# Antibody Fv designs against a YgiT-type zinc finger protein

Target, a YgiT-type zinc finger protein from Selenomonas: MKRTLDNEITCMVCGGDAILKYGDYERNGIVHHDFPYWECSQCGEKHYDIDMLIELDEREKKVKATA

Starting Fv (chains H: and L:, each numbered sequentially; target residues have no prefix): VH: DVQLQESGPGLVKPSQSLSLTCTVTGYPITPFNLQNWIRQFPGNKLEWMGYISSSGSTNYNPSLKSRISITRDTSKNQFFLQLNSVTTEDTATYYCAIISYSFSYWGQGTLVTVSA VL: DIVLTQSPTIMSVSPGEKVTLTCSASSSVNSRILYWYQQKPGSSPKVWIYSTSNLASGVPARFSGSGSGTSYSLTISSMEAEDAASYFCLQNDKGRFTFGGGTKLELK

This is the structural model for those sequences.
Amino acid sequence: MKRTLDNEITCMVCGGDAILKYGDYERNGIVHHDFPYWECSQCGEKHYDIDMLIELDEREKKVKATA
Amino acid sequence: DVQLQESGPGLVKPSQSLSLTCTVTGYPITPFNLQNWIRQFPGNKLEWMGYISSSGSTNYNPSLKSRISITRDTSKNQFFLQLNSVTTEDTATYYCAIISYSFSYWGQGTLVTVSA
Amino acid sequence: DIVLTQSPTIMSVSPGEKVTLTCSASSSVNSRILYWYQQKPGSSPKVWIYSTSNLASGVPARFSGSGSGTSYSLTISSMEAEDAASYFCLQNDKGRFTFGGGTKLELK
Repeated sequence: MKRTLDNEITCMVCGGDAILKYGDYERNGIVHHDFPYWECSQCGEKHYDIDMLIELDEREKKVKATA
Repeated sequence: DVQLQESGPGLVKPSQSLSLTCTVTGYPITPFNLQNWIRQFPGNKLEWMGYISSSGSTNYNPSLKSRISITRDTSKNQFFLQLNSVTTEDTATYYCAIISYSFSYWGQGTLVTVSA
Repeated sequence: DIVLTQSPTIMSVSPGEKVTLTCSASSSVNSRILYWYQQKPGSSPKVWIYSTSNLASGVPARFSGSGSGTSYSLTISSMEAEDAASYFCLQNDKGRFTFGGGTKLELK
């Protein structure tokens, strides 16, 4: 991922603090390691950045083409 | 490319229910934070109606809470608006929108006229 | 609920002039979730500024945002013809969004 992400944002569901985390994200049978997301410490809602979601789609297309 | 498209009837009679579908193409809706319905009245005032979140939680505008329901079908990549007991004051352009921290995607909007 | 007031409803500005649009809140708003949207006739709204001061992707550098508490502004350093549009502020208070009434910015 190419850009610096804020360590903390405000949860749009409950107003709590959503903290930047990295973890495994599985989509279409492919596991993406160290994928960033913000998780609300109050309600658990996950927040994703659009540019990173679009990049996953491109990566998955490349994996499928090489298989 | 993420694209949203509203569909549903353009004319509804007073006291009936308004039902709209938002069809999302290009990406699954589940990771997007909020799947919203927003309407714009004649005169351009915008009103947020409500959303269903990525986890399935709903929040509604208090002025609509007794009449509104937002649901989704993730297998079809769609989310839905139902607004009960409409009046002519519900005449507006209805948008579906995905809203997240730093971005949004909106449909083109669909005019719904409530008229006897 | 928090009420966002945008005045004036219509503003006419000459090319090259500085523009300041304001958004006043009835009570304090979380600046991290204070947005500005741009809407041109015939199009849906687009996020223009997020978190009070961050420009959305593709927004020209002549735009800026500032504010805190109950007072927020969007500034265009030098008016261009393509900037003529309606601008709405938006806030989220514990999961509920509220739009301002909007300001229509016209080229004089």

All structures and binding effects here are computed predictions, not measurements.

## Around M12 and I9

The first candidate, H:L34Y with L:R32K, was predicted to bind much worse than the starting design. The tyrosine kept leucine's contact with M12 and reached V13, but the lysine lost arginine's salt bridge to E8. H:S53 and H:S54 also lost their hydrogen bonds to E45, perhaps because the bulkier ring displaced that loop.

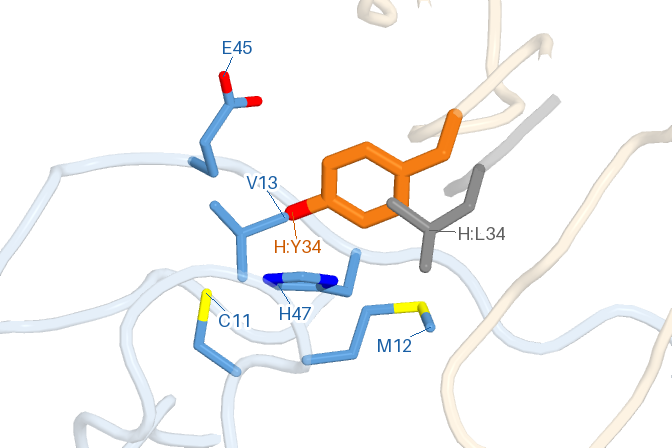
H:L34Y near C11, M12, V13, E45 and H47, with the old side chain gray, the new one orange and the target blue. In every panel, a dashed line is a polar contact in that particular model; a bond that most other predictions lack is treated as absent in the text.

For H:P31N, H:F32Y, H:Y101E and L:F97K together, the predicted effect was strongly negative. The original residues had touched Y48, L53, I9 and, faintly, M12. No reliable pose emerged afterward, so the cost of making these hydrophobic contacts more polar is only a plausible explanation.

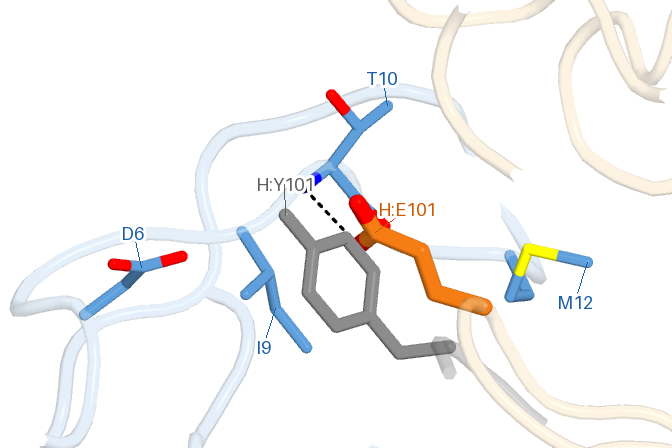
H:Y101E beside D6, I9, T10 and M12.

Pairing H:F32I with H:S100F gave a candidate expected to be a stronger binder, and it became the current lead. Serine had only grazed M12 and Y48, whereas phenylalanine lay against I9, W38 and H47, apparently filling a site suited to a large ring. H:I32 moved its contact from L53 to I50, so either swap could have contributed.

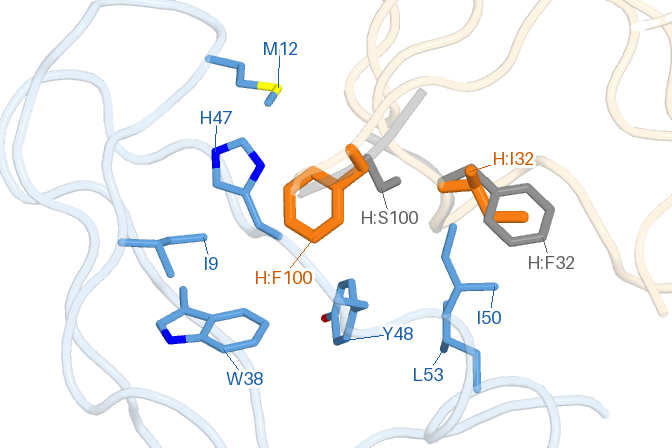
H:S100F and H:F32I among I9, M12, W38, H47, Y48, I50 and L53.

## The D49–D51 patch and flanking loops

H:F103I with L:G95N was predicted to bind far worse than the current lead. Isoleucine still touched D49, I50 and D51, and asparagine still hydrogen-bonded to the M12 backbone, so the local contacts explained little. Elsewhere, H:N33 lost its bonds to E45 and the K46 backbone.

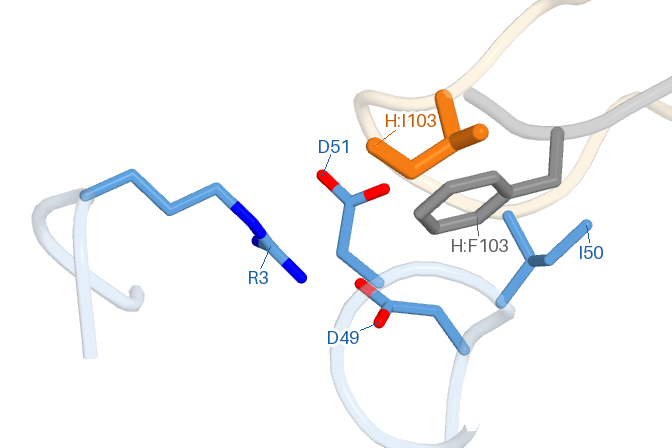
H:F103I beside R3, D49, I50 and D51.

The combination of H:G26S and L:R32K was predicted to be harmful. Both positions gave up faint contacts, the first with D57 and the second with E8, I9 and T10. H:Y27 also lost hydrogen bonds to R27 and the L53 backbone, possibly because the neighboring glycine had allowed a loop shape that serine did not.

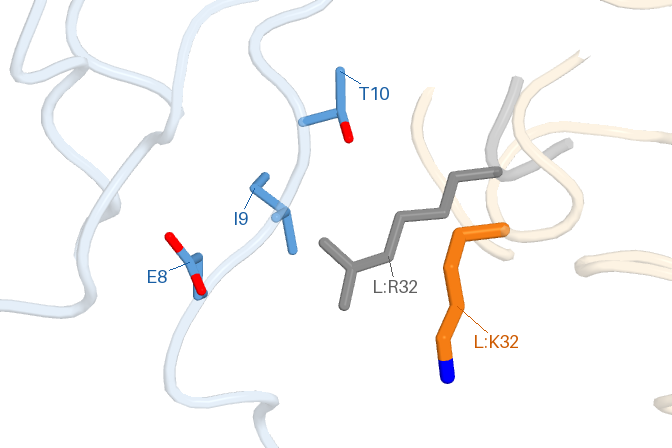
L:R32K near E8, I9 and T10.

A candidate carrying H:Y51F, H:F103W, L:Y35T and L:N92F was expected to be a much weaker binder. Tryptophan added a hydrogen bond to D51, and H:F51 settled against V13. However, L:T35 no longer reached M12, and L:F92 could not replace asparagine's hydrogen bond to the M12 backbone. No single swap could be blamed.

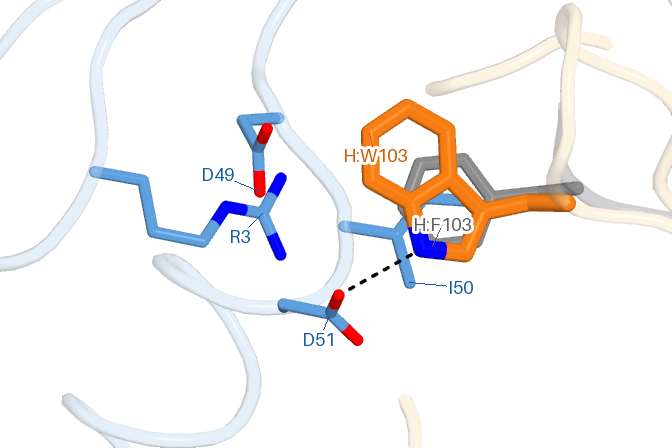
H:F103W beside R3, D49, I50 and D51.

The predicted effect of H:S54H plus H:F103Y was negative. The tyrosine preserved phenylalanine's packing and added hydrogen bonds to R3, D49 and D51. The histidine traded serine's bond to E45 for contact with Y48, while H:N33 lost its bonds to E45 and the K46 backbone. The losses around E45 may have outweighed the gains.

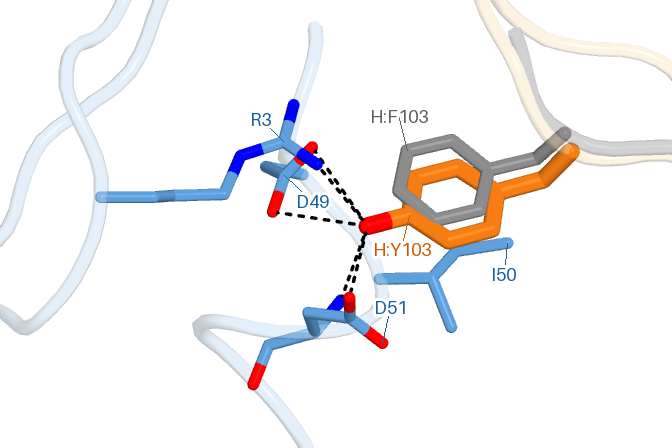
H:F103Y beside R3, D49, I50 and D51.

## The E45 edge

H:L34M and H:S55E were together predicted to bind worse. Methionine touched M12 just as leucine had. Glutamate replaced a hydrogen bond to E45 with a nearby negative charge, making repulsion the likelier cause.

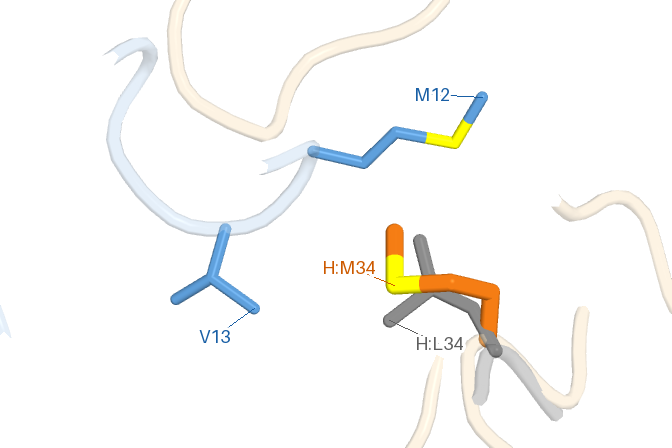
H:L34M next to M12 and V13.

Combining H:S57K with L:Y35D was predicted to be helpful, and this candidate became the current lead. Lysine reached the C43 backbone with a hydrogen bond, where serine had made no lasting contact, and its charge may have suited the nearby E45. Aspartate gave up tyrosine's contact with M12, but H:Y101 now touched M12 and bonded to the T10 backbone.

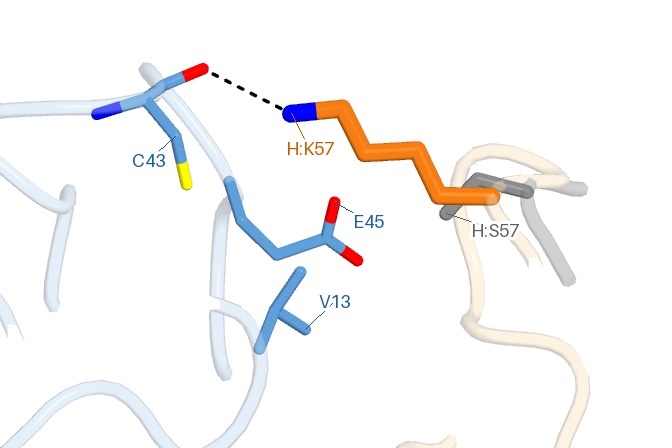
H:S57K near V13, C43 and E45.

## Around I50 and L53

With H:P31G, H:I32N, H:F103K and L:N92A, the design was expected to be a far weaker binder. The replaced residues had covered Y48, L53, I50 and its flanking aspartates, and had bonded to the M12 backbone. The new complex could not be placed reliably, perhaps because so much nonpolar contact was removed at once.

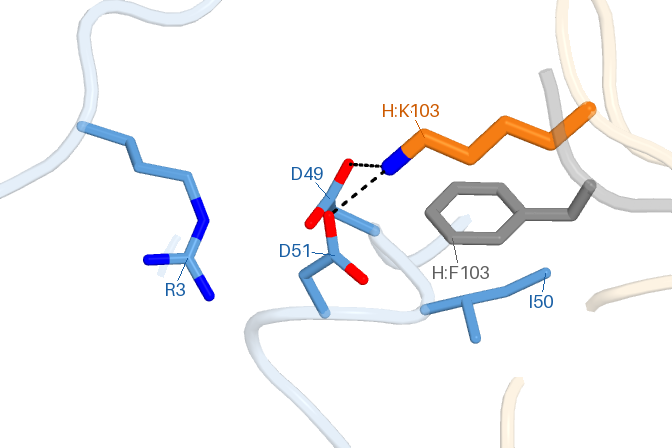
H:F103K beside R3, D49, I50 and D51.

H:F103H alongside L:R32K had a negative predicted effect. Histidine stayed against I50 and D51 and hydrogen-bonded to D49, though with a smaller, more polar ring. Lysine lost the salt bridge to E8 and only brushed T10. This swap had now appeared in three unfavorable candidates, but never alone.

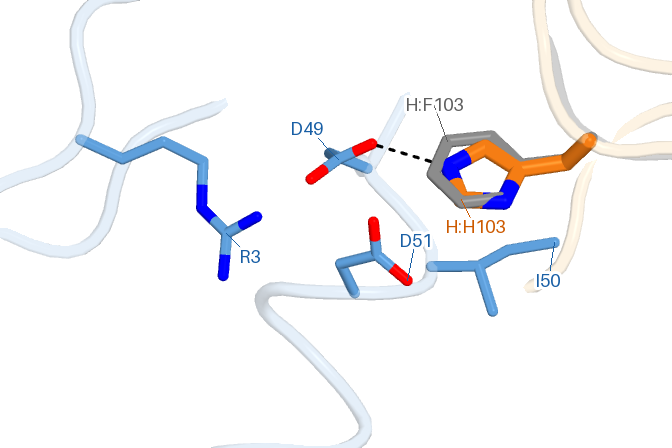
H:F103H beside R3, D49, I50 and D51.

A candidate with H:Y27I, H:S54D, H:F103Y and L:I33L was predicted to bind better and became the current lead. H:I27 exchanged tyrosine's hydrogen bonds for nonpolar contact with I50 and L53, while H:V2 met I54 and H:P28 met L53, suggesting a closer fit along the helix. H:Y103 added bonds to R3 and D51, and L:L33 kept the contacts with T10 and M12.

H:D54 put a like charge near E45, but retained a backbone bond to it and gained a hydrogen bond to Y48. The candidate advanced even though H:N33 lost three hydrogen bonds, so similar losses need not explain the earlier setbacks.

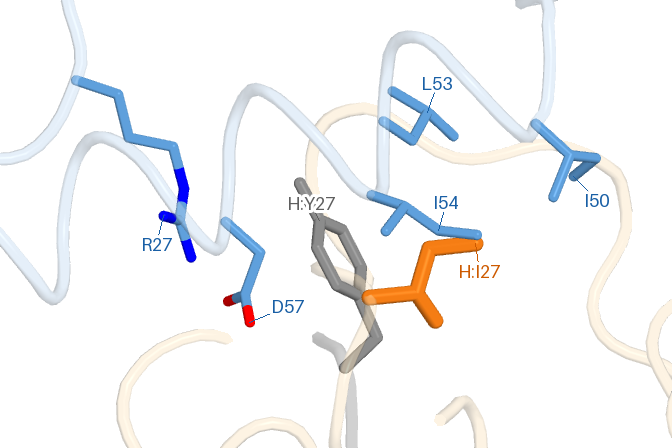
H:Y27I among R27, I50, L53, I54 and D57.

## The T10–C14 stretch and the opposite helix

H:S55I with H:Y101Q was predicted to be very harmful. Isoleucine, lacking a hydroxyl, only skimmed E45, and both of serine's hydrogen bonds disappeared. Glutamine kept tyrosine's contact with I9 but lost M12 and the bond to the T10 backbone. Either change could have mattered.

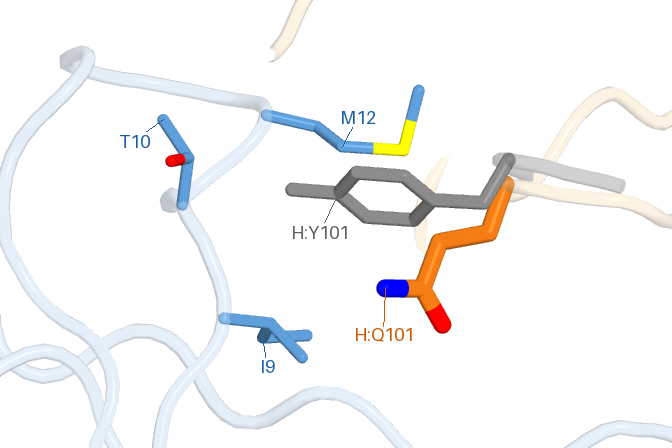
H:Y101Q beside I9, T10 and M12.

The pair H:I98G and L:G95E was expected to make a much weaker binder. L:G95 had formed backbone hydrogen bonds with both M12 and V13, and glutamate kept only the latter, suggesting little room for a side chain. H:I98 had hardly touched I50, but removing its side chain may have loosened the loop's base.

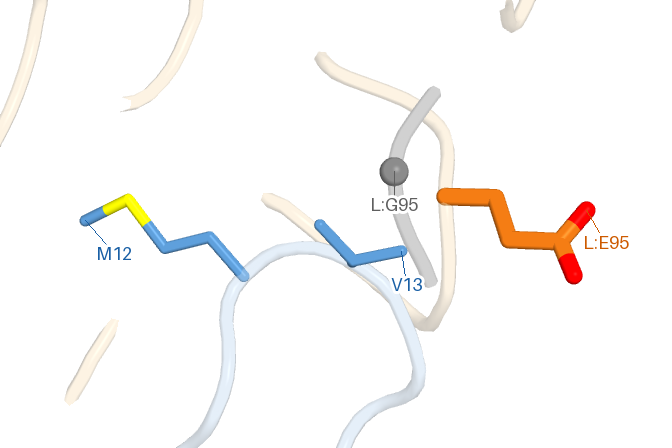
L:G95E next to M12 and V13.

For H:I27S with H:P31L, the predicted effect was negative. Serine kept L53 but lost I50, and leucine kept Y25, Y48 and L53 but lost L56. The contacts of H:V2 with I54 and H:P28 with L53 also vanished, consistent with a looser fit against the helix.

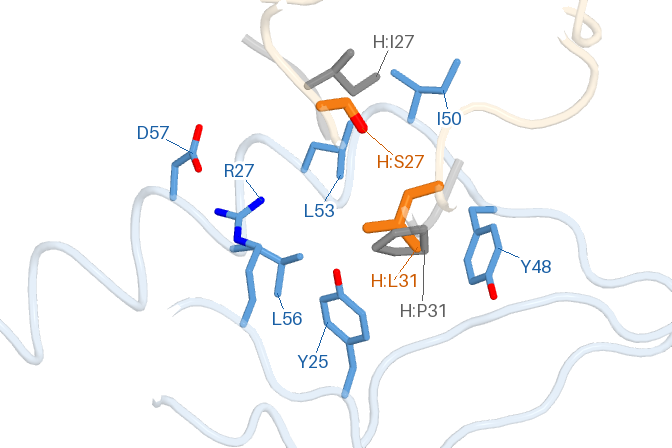
H:P31L and H:I27S among Y25, R27, Y48, I50, L53, L56 and D57.

H:I32L, H:F100I, H:Y101G and L:K94H together were predicted to bind much worse. H:L32 gained firmer contact with L53, and L:H94 added a bond to the C14 backbone. But H:I100 no longer reached I9, W38 or H47, and H:G101 kept only a trace of contact with M12. Losing both rings was probably the main cost.

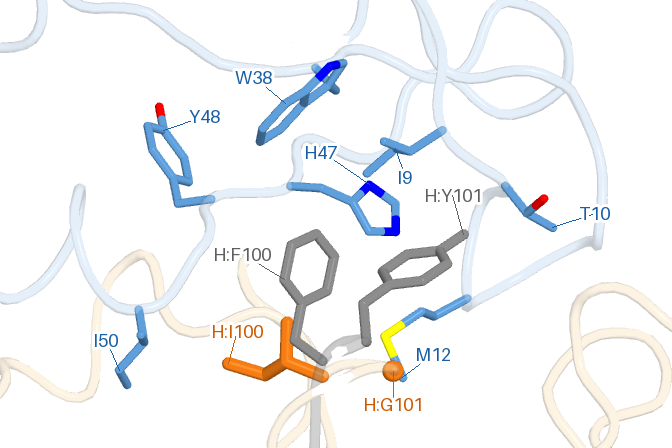
H:F100I and H:Y101G among I9, T10, M12, W38, H47, Y48 and I50.

## What the target wants

The best design carried H:Y27I, H:F32I, H:S54D, H:S57K, H:S100F, H:F103Y, L:I33L and L:Y35D. It had a confidently modelled interface and was predicted to bind far better than the start.

Its sequence: VH: DVQLQESGPGLVKPSQSLSLTCTVTGIPITPINLQNWIRQFPGNKLEWMGYISDSGKTNYNPSLKSRISITRDTSKNQFFLQLNSVTTEDTATYYCAIIFYSYSYWGQGTLVTVSA VL: DIVLTQSPTIMSVSPGEKVTLTCSASSSVNSRLLDWYQQKPGSSPKVWIYSTSNLASGVPARFSGSGSGTSYSLTISSMEAEDAASYFCLQNDKGRFTFGGGTKLELK

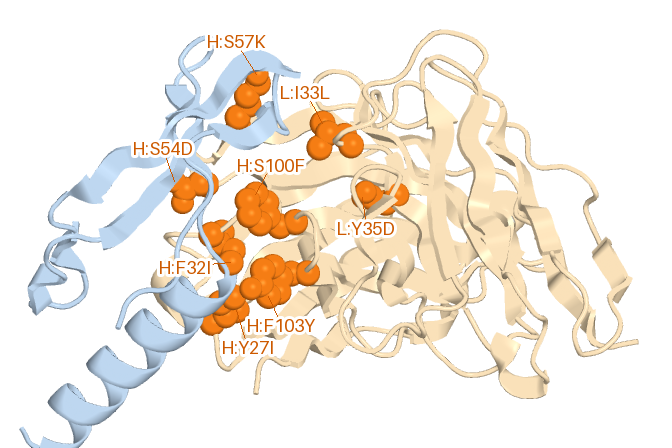
The final complex, with the target pale blue, the binder pale orange and side chains that differ from the start as orange spheres.

No swap was tested alone, so these preferences are inferences. The predictions favor aromatic rings at H:100 and H:101, covering I9, M12, W38 and H47. At H:103 they favor phenylalanine or tyrosine against I50, with tyrosine also able to bond to R3 and D51. Along the helix, they favor nonpolar contact from H:I27 and H:P31 with I50, L53 and L56.

The polar contacts favored are those of H:S53 and H:S55 with E45, and of L:N92 and L:G95 with the M12–V13 backbone. An acid near E45 was tolerated at H:54, where it also bonded to Y48, but appeared unfavorable at H:55.

The predictions argue against removing the rings at H:100 and H:101, adding a side chain at L:95, or replacing H:P31, H:L34, H:S55 or L:R32 in the ways tried. A new hydrogen bond was often not enough when established contacts were lost elsewhere.